Substitutions in a minibinder against a Fur family regulator

The target is a Fur family transcriptional regulator from Thiomicrorhabdus.

Target sequence: MDSLEQNLTQVRIQCQNNGVKLTPLREQVLRIMLQNTQPQSAYEILQSYQNEYNPKAQPMTIYRALNFLEQIDAVHRLSSTRQYIVCDHLGHGHSHHGFTQFLICDECGQLQEIEMEESIWQKLLNEAAAYQFTPNSTAIEIHGLCRQCASSI

Starting binder sequence: SPFAGLSKEERKRLVAQIAELMNRLTPEYKREMAARGGKDKKLPMSFLGVMERLMKIAEELDADQ

Here is the predicted structure of the unmutated complex.
Amino acid sequence: MDSLEQNLTQVRIQCQNNGVKLTPLREQVLRIMLQNTQPQSAYEILQSYQNEYNPKAQPMTIYRALNFLEQIDAVHRLSSTRQYIVCDHLGHGHSHHGFTQFLICDECGQLQEIEMEESIWQKLLNEAAAYQFTPNSTAIEIHGLCRQCASSI
Amino acid sequence: SPFAGLSKEERKRLVAQIAELMNRLTPEYKREMAARGGKDKKLPMSFLGVMERLMKIAEELDADQ
């Protein structure tokens, strides 16, 4: 079974149910991202889009598509690298009520998305509040080595 | 909004100018990527940061912010 086509179908259904339009361009950008499991910059996505769909595609067009996909929670932008990933649980009611951890392998780019336990992120909020700081972040990005890359030493 | 005094046509013109600037900067990004061999996962953040800031300005100029 083609999991890429299953993921696209889930996003189409999500868009229909929410009254937003998954234009062909937006779907093509998502398809490019689903074909590559590693994080990509907007310009890597632009290059793939130009190669596969429209050689004259402009950067603003890709950024607008990425902003849309982010707004519907289909993709996430990694602040530390300015790269984009497809969210692990497209269209399955994945909750963003809490804090998310992204574990990013610096060697191979493998990424793991983990929802943080409420008690842990509440402690982080309390620490920030002690410094009179009000966080607006919903994720923490942790860089390191995955098991495979660490064992290749 | 710092752009509240601009007409809709002025906003469209400015967005088009931003798009053109982003287009002119794309060959520089491609050259930088080629010089790094595509192996550095921390690509030149200054290029990506500039593009994101230009996009934020373009979004503020759009009527549908």
């Amino acid at each position: 079974m083609d999991s890429l086509e299953q993921n696209l179908t889930q996003v189409r259904i999500q868009c229909q149910n929410n009254g937003v339009k998954l234009t062909p361009l937006r779907e093509q950008v998502l398809r490019i991202m689903l074909q590559n499991t590693q994080p990509q910059s907007a310009y890597e996505i632009l290059q793939s889009y130009q190669n596969e769909y429209n050689p004259k595609a402009q950067p603003m067009t890709i950024y607008r598509a990425l902003n849309f996909l982010e707004q519907i929670d289909a993709v996430h932008r990694l602040s530390s690298t300015r790269q984009y990933i497809v969210c692990d649980h497209l269209g399955h009611g994945h909750s963003h009520h809490g804090f998310t951890q992204f574990l990013i392998c610096d060697e191979c780019g493998q990424l793991q998305e983990i929802e943080m336990e409420e008690s842990i992120w509440q402690k982080l909020l309390n620490e920030a509040a002690a410094y009179q700081f009000t966080p607006n972040s919903t994720a923490i990005e942790i860089h390191g080595l995955c098991r495979q890359c660490a064992s290749s030493i | 909004s710092p752009f509240a005094g601009l007409s809709k046509e002025e906003r469209k013109r400015l967005v088009a100018q931003i798009a053109e600037l982003m287009n002119r900067l794309t060959p520089e990004y491609k050259r930088e990527m080629a010089a790094r061999g595509g192996k550095d996962k921390k690509l030149p953040m200054s290029f990506l940061g500039v593009m994101e800031r230009l996009m934020k300005i373009a979004e503020e100029l759009d009527a549908d912010q």

All structures and effects described here come from computation, and none has been measured by experiment.

The binder variant K41S/L43R/L48A is predicted to be strongly affinity-reducing. In the starting design, which serves as the parent sequence, binder K41 hydrogen-bonds to the backbone of target E107, L48 rests against target S41 and R82, and L43 only grazes the target. The variant cannot be placed reliably, so its contacts are unknown. Shortening K41 and L48 plausibly removes support from helix 2, although the three effects cannot be separated. The parent sequence stays.

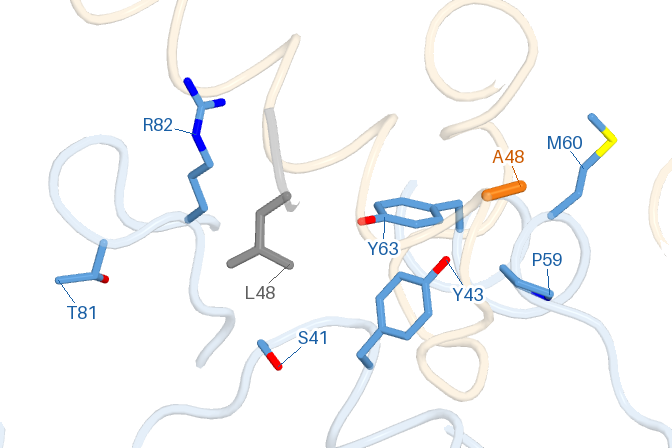
L48A is shown laid onto the parent's pose near target S41, T81 and R82, with the old side chain in gray, the new one in orange and target residues in blue. Each close-up shows one of several predicted models, with close polar atoms joined by dashes; only those that persist from model to model count as bonds in the text.

The L48I/E52S/M55L variant is expected to engage the target far less strongly than the parent sequence does. All three positions lie on helix 2, where binder E52 forms salt bridges with target R77 and R82, and M55 lies against target M60 and Y63. No dependable binding geometry emerges for the variant. Serine has neither the charge nor the reach of glutamate, which is one likely cost, and the reshaped hydrophobic side chains may add to it.

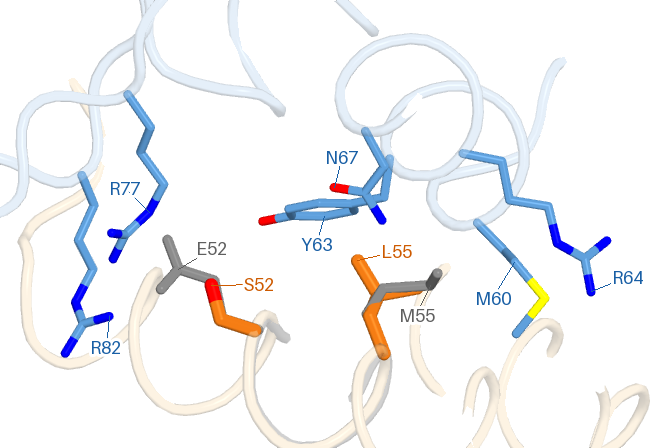
M55L and E52S are laid onto the parent's pose beside target M60, Y63, R77 and R82.

If V15P/M22F/N23D is made, the binder is predicted to bind far worse. In helix 1 of the parent, V15 touches target M60, M22 fits against target P59, M60 and Y63, and N23 meets target Q58. Where the variant would sit is uncertain. Proline lacks the backbone NH that a helix uses for hydrogen bonding, so V15P may distort helix 1. A rigid ring at 22 or a new charge at 23 could also contribute.

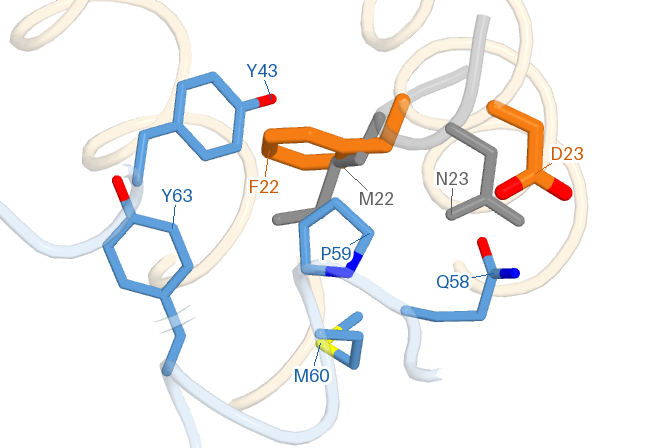
M22F and N23D are shown with target Y43, Q58, P59, M60 and Y63.

Following R13E/T26V/M55F, predicted affinity increases relative to the parent sequence. On helix 2, binder F55 keeps the methionine's contacts with target M60 and Y63 and also reaches target R64 and N67. On helix 1, V26 lies against target P59, whereas threonine meets target Y43, and position 13 has no lasting contact in either form. Elsewhere, binder A58 gains contact with target M60 as V15 loses it, K41 gives up its hydrogen bond, and R53 comes near the like-charged target R82.

A broad aromatic ring and a nonpolar valine plausibly cover this largely hydrophobic surface well enough to outweigh those costs, but no single substitution can be given the credit. All three are carried forward in the new parent sequence.

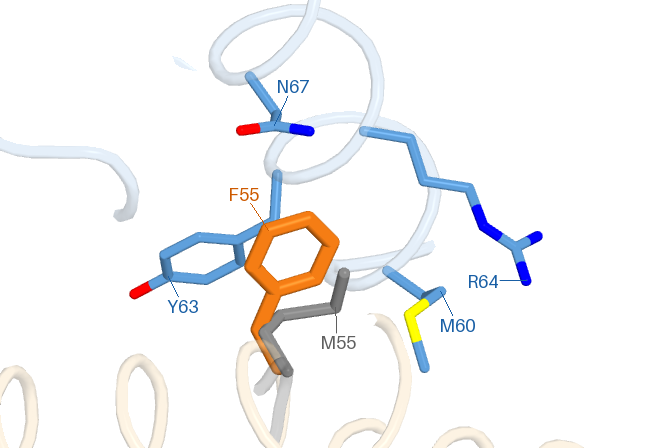
M55F is shown with target M60, Y63, R64 and N67.

M22P is computed to be strongly affinity-reducing. Binder M22 spans target P59, M60 and Y63, whereas proline touches target Y43 and P59 and leaves M60 and Y63 behind. The surroundings rearrange too: binder Y29 and K30 lose target Y43, binder L43 and L48 pick it up, and N23 trades packing for a hydrogen bond with target Q58. Because this substitution stands alone, the loss belongs to it. Proline probably both removes a long hydrophobic side chain and strains helix 1.

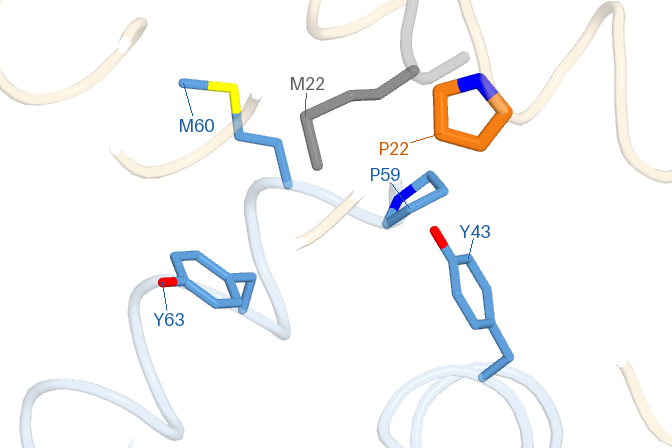
M22P is shown with target Y43, P59, M60 and Y63.

The M22L/E52V/E59D variant is modelled as engaging the target much less strongly than the parent sequence does. It has no trustworthy docked arrangement, so only the parent's contacts can guide us. Valine at binder position 52 cannot form the salt bridges to target R77 and R82. Aspartate at 59 may fall short of the hydrogen bond that glutamate makes with target N67, and branched leucine at 22 may fit target P59, M60 and Y63 less well than methionine.

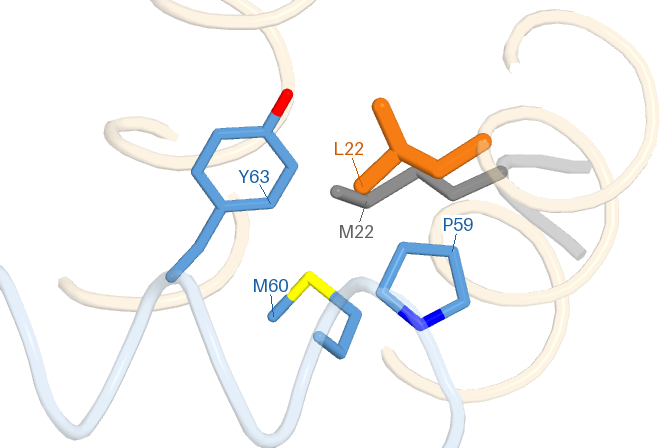
M22L is shown with target P59, M60 and Y63.

If M51L is made, the binder is expected to bind far worse. On helix 2, binder M51 touches both P59 and Y63 of the target, while leucine retains only Y63. Binder Y29 also loses target Y43 and L48 loses target R82, although V26 and L43 gain contact with target Y43. Leucine is similar to methionine in size and hydrophobicity, so the result suggests that shape matters here: an unbranched, flexible chain can reach where a forked one cannot.

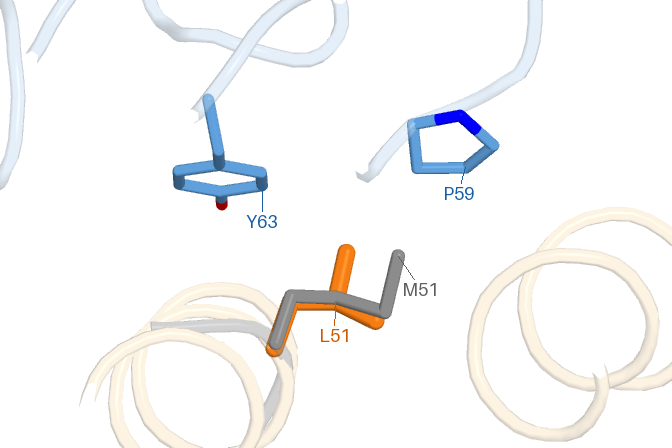
M51L is shown with target P59 and Y63.

Following K42P/M45Q/E52D, computed affinity decreases sharply from that of the parent sequence. Binder M45 lies against target T81 and R82, while glutamine stays on T81, hydrogen-bonds to its backbone and loses R82. Binder D52 preserves the salt bridges and adds a hydrogen bond to target Y63, but no longer packs against target R77. Position 42 makes no persistent contact before or after, though proline there could disturb helix 2. Lost packing or an altered backbone may be responsible, and new hydrogen bonds evidently do not guarantee a better design.

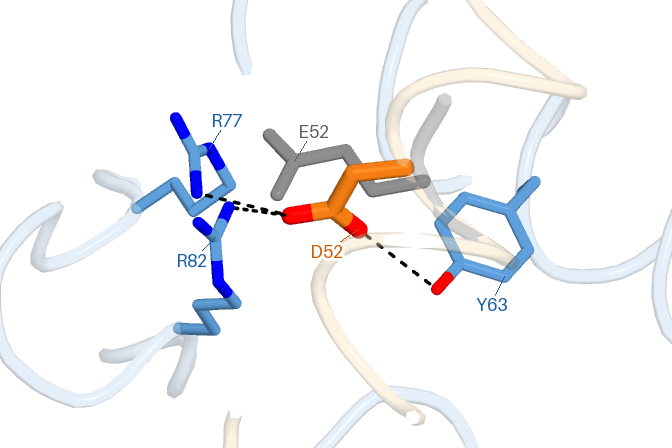
E52D is shown with target Y63, R77 and R82.

The prediction for I18D/F47Y/M51I is a large reduction in affinity. In the parent, binder I18 contacts target M60, F47 contacts target Y43, and M51 contacts target P59 and Y63. The variant does not settle into a credible complex. Aspartate at 18 would put a charge against a nonpolar methionine, a likely penalty, while the added hydroxyl at 47 and the branching at 51 may also disturb the fit.

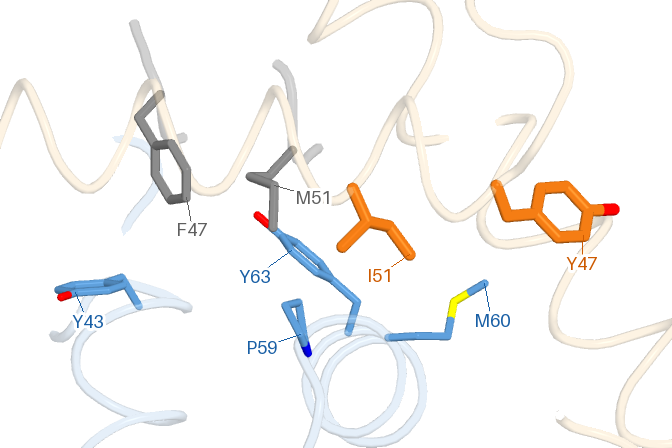
M51I and F47Y are shown with target Y43, P59, M60 and Y63.

The N23L/E52Y/F55Y variant is predicted to engage the target far less strongly than the parent sequence does. Its placement is too uncertain to assign contacts. Tyrosine at binder position 52 removes the negative charge facing target R77 and R82, and leucine at 23 replaces a polar neighbor of target Q58. At 55, a hydroxyl would need room where phenylalanine already meets target M60, Y63, R64 and N67. Any of these could matter.

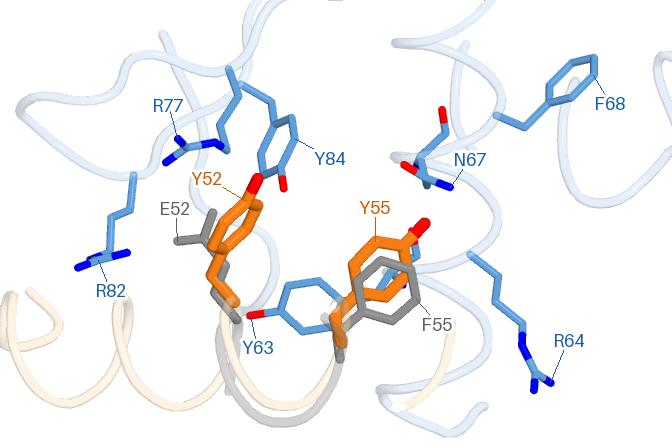
F55Y and E52Y are laid onto the parent's pose near target Y63, R64, N67, R77 and R82.

If L48V is made, modelled binding becomes far worse. Binder L48 on helix 2 reaches both S41 and R82 of the target, whereas valine, one carbon shorter, keeps only R82. No other contact changes. The missing reach is a reasonable explanation, and valine's lower preference for helices may add to it. Even a conservative substitution can carry a large predicted cost.

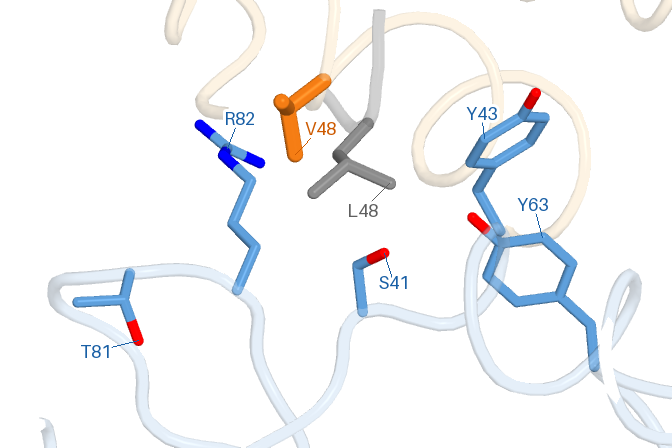
L48V is shown with target S41, Y43, Y63, T81 and R82.

With the parent sequence as reference, expected affinity falls steeply after Y29G/F55L/D62N. The variant yields no reliable model of the complex. Glycine removes the binder ring that lies against target Y43 and may loosen helix 1. Leucine offers less surface than F55 to the patch around target M60 and Y63, and asparagine cannot maintain the salt bridge from binder D62 to target R64. The loss may therefore be spread over both helices.

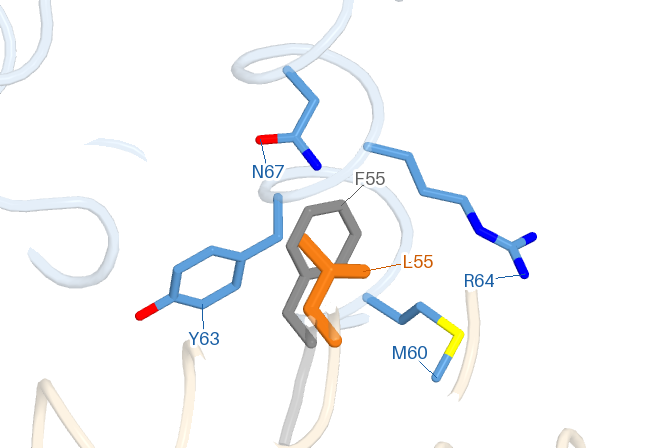
F55L is shown with target M60, Y63, R64 and N67.

K39R/E52D/D62N is predicted to be affinity-reducing. Binder position 39, in a loop, has no stable target contact with either residue. D52 again keeps the salt bridges to target R77 and R82 and hydrogen-bonds to target Y63, while losing glutamate's packing against R77. Binder N62 only brushes target R64, where aspartate forms a salt bridge. That lost charge pair and the shorter side chain at 52 are both plausible causes. The decline is milder than with K42P/M45Q/E52D, suggesting that E52D alone does not account for that earlier, larger loss.

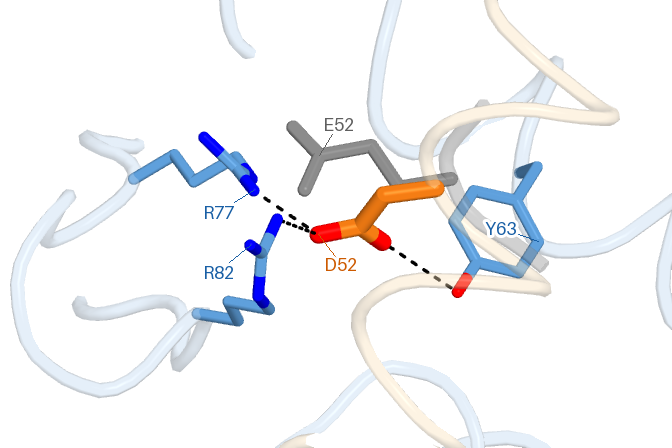
E52D is shown beside target Y63, R77 and R82.

The S46A variant is computed to engage the target more strongly than the parent sequence does. Neither serine nor alanine at this helix 2 position is in steady contact with the target, so direct contacts do not explain the gain. The change appears on helix 1, where binder V26 adds contacts with target Y43 and L46. Alanine favors helices more than serine does and may stabilize the binder or adjust how its helices sit, though this is an inference. S46A joins the parent sequence.

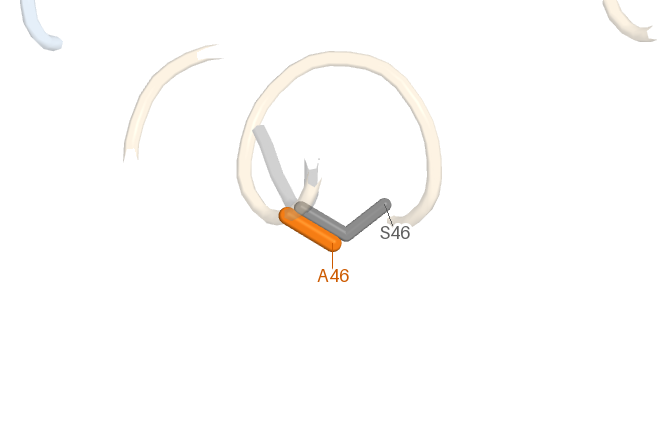
S46A is shown with no target residue near enough to be drawn.

N23E/F47G/A58P is expected to be strongly affinity-reducing. In the parent, binder N23 meets target Q58, F47 lies against target Y43, and A58 touches target M60. The variant cannot be positioned with confidence. Glycine at 47 removes an aromatic contact, and both it and proline at 58 tend to destabilize helices, so damage to helix 2 is a likely explanation. The effect of the new charge at 23 is unresolved.

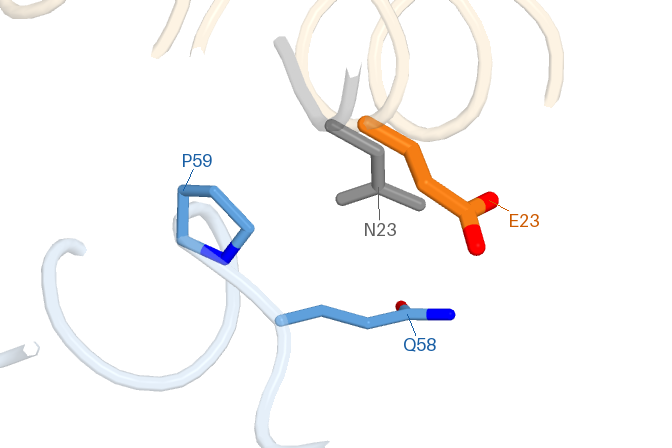
N23E is shown with target Q58 and P59.

Following I18V/M22Q/Y29I, predicted affinity decreases relative to the parent sequence. Binder V18 scarcely reaches target M60, against which isoleucine packs. Q22 retains target P59 and M60 and hydrogen-bonds to the M60 backbone, but loses target Y63. I29 still contacts target Y43. Elsewhere, binder V26 loses target L46, F47 loses target Y43 and L48 loses target R82. Thinner hydrophobic packing seems to outweigh the added hydrogen bond, and the parent sequence is retained.

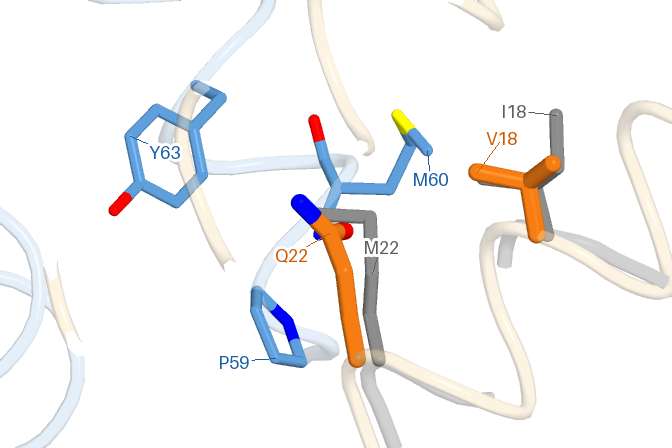
M22Q and I18V are shown with target P59, M60 and Y63.

The best design overall carries R13E/T26V/S46A/M55F. It is predicted to bind far better than the starting design, and its interface is modelled with confidence.

Final binder sequence: SPFAGLSKEERKELVAQIAELMNRLVPEYKREMAARGGKDKKLPMAFLGVMERLFKIAEELDADQ

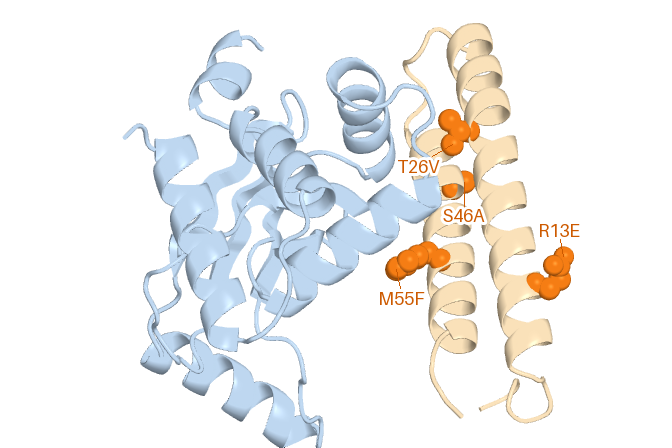
The final complex is shown with the target in pale blue, the binder in pale orange and the side chains that differ from the start as orange spheres.

The predictions favor a binder that covers target P59, M60 and Y63 with closely fitting hydrophobic side chains: isoleucine at 18, flexible methionines at 22 and 51, and phenylalanine at 55, with A19 and A58 alongside target M60. Next to this patch, binder V26, Y29, K30 and F47 gather around target Y43, while M45 meets target T81 and R82 and L48 spans target S41 and R82. Single substitutions support methionine over proline at 22, methionine over leucine at 51, leucine over valine at 48, and alanine over serine at the noncontacting position 46. The case for V26 and F55 rests on a combined change that also includes R13E.

Around this core, the predictions favor acidic binder residues facing the target's arginines, with E52 against target R77 and R82 and D62 against target R64, while E59 hydrogen-bonds to target N67. These preferences also come from variants with several substitutions. What the predictions disfavor is proline or glycine in the helices, shorter or more branched replacements for the core side chains, removal of those acidic charges, and giving up packing in exchange for a new hydrogen bond.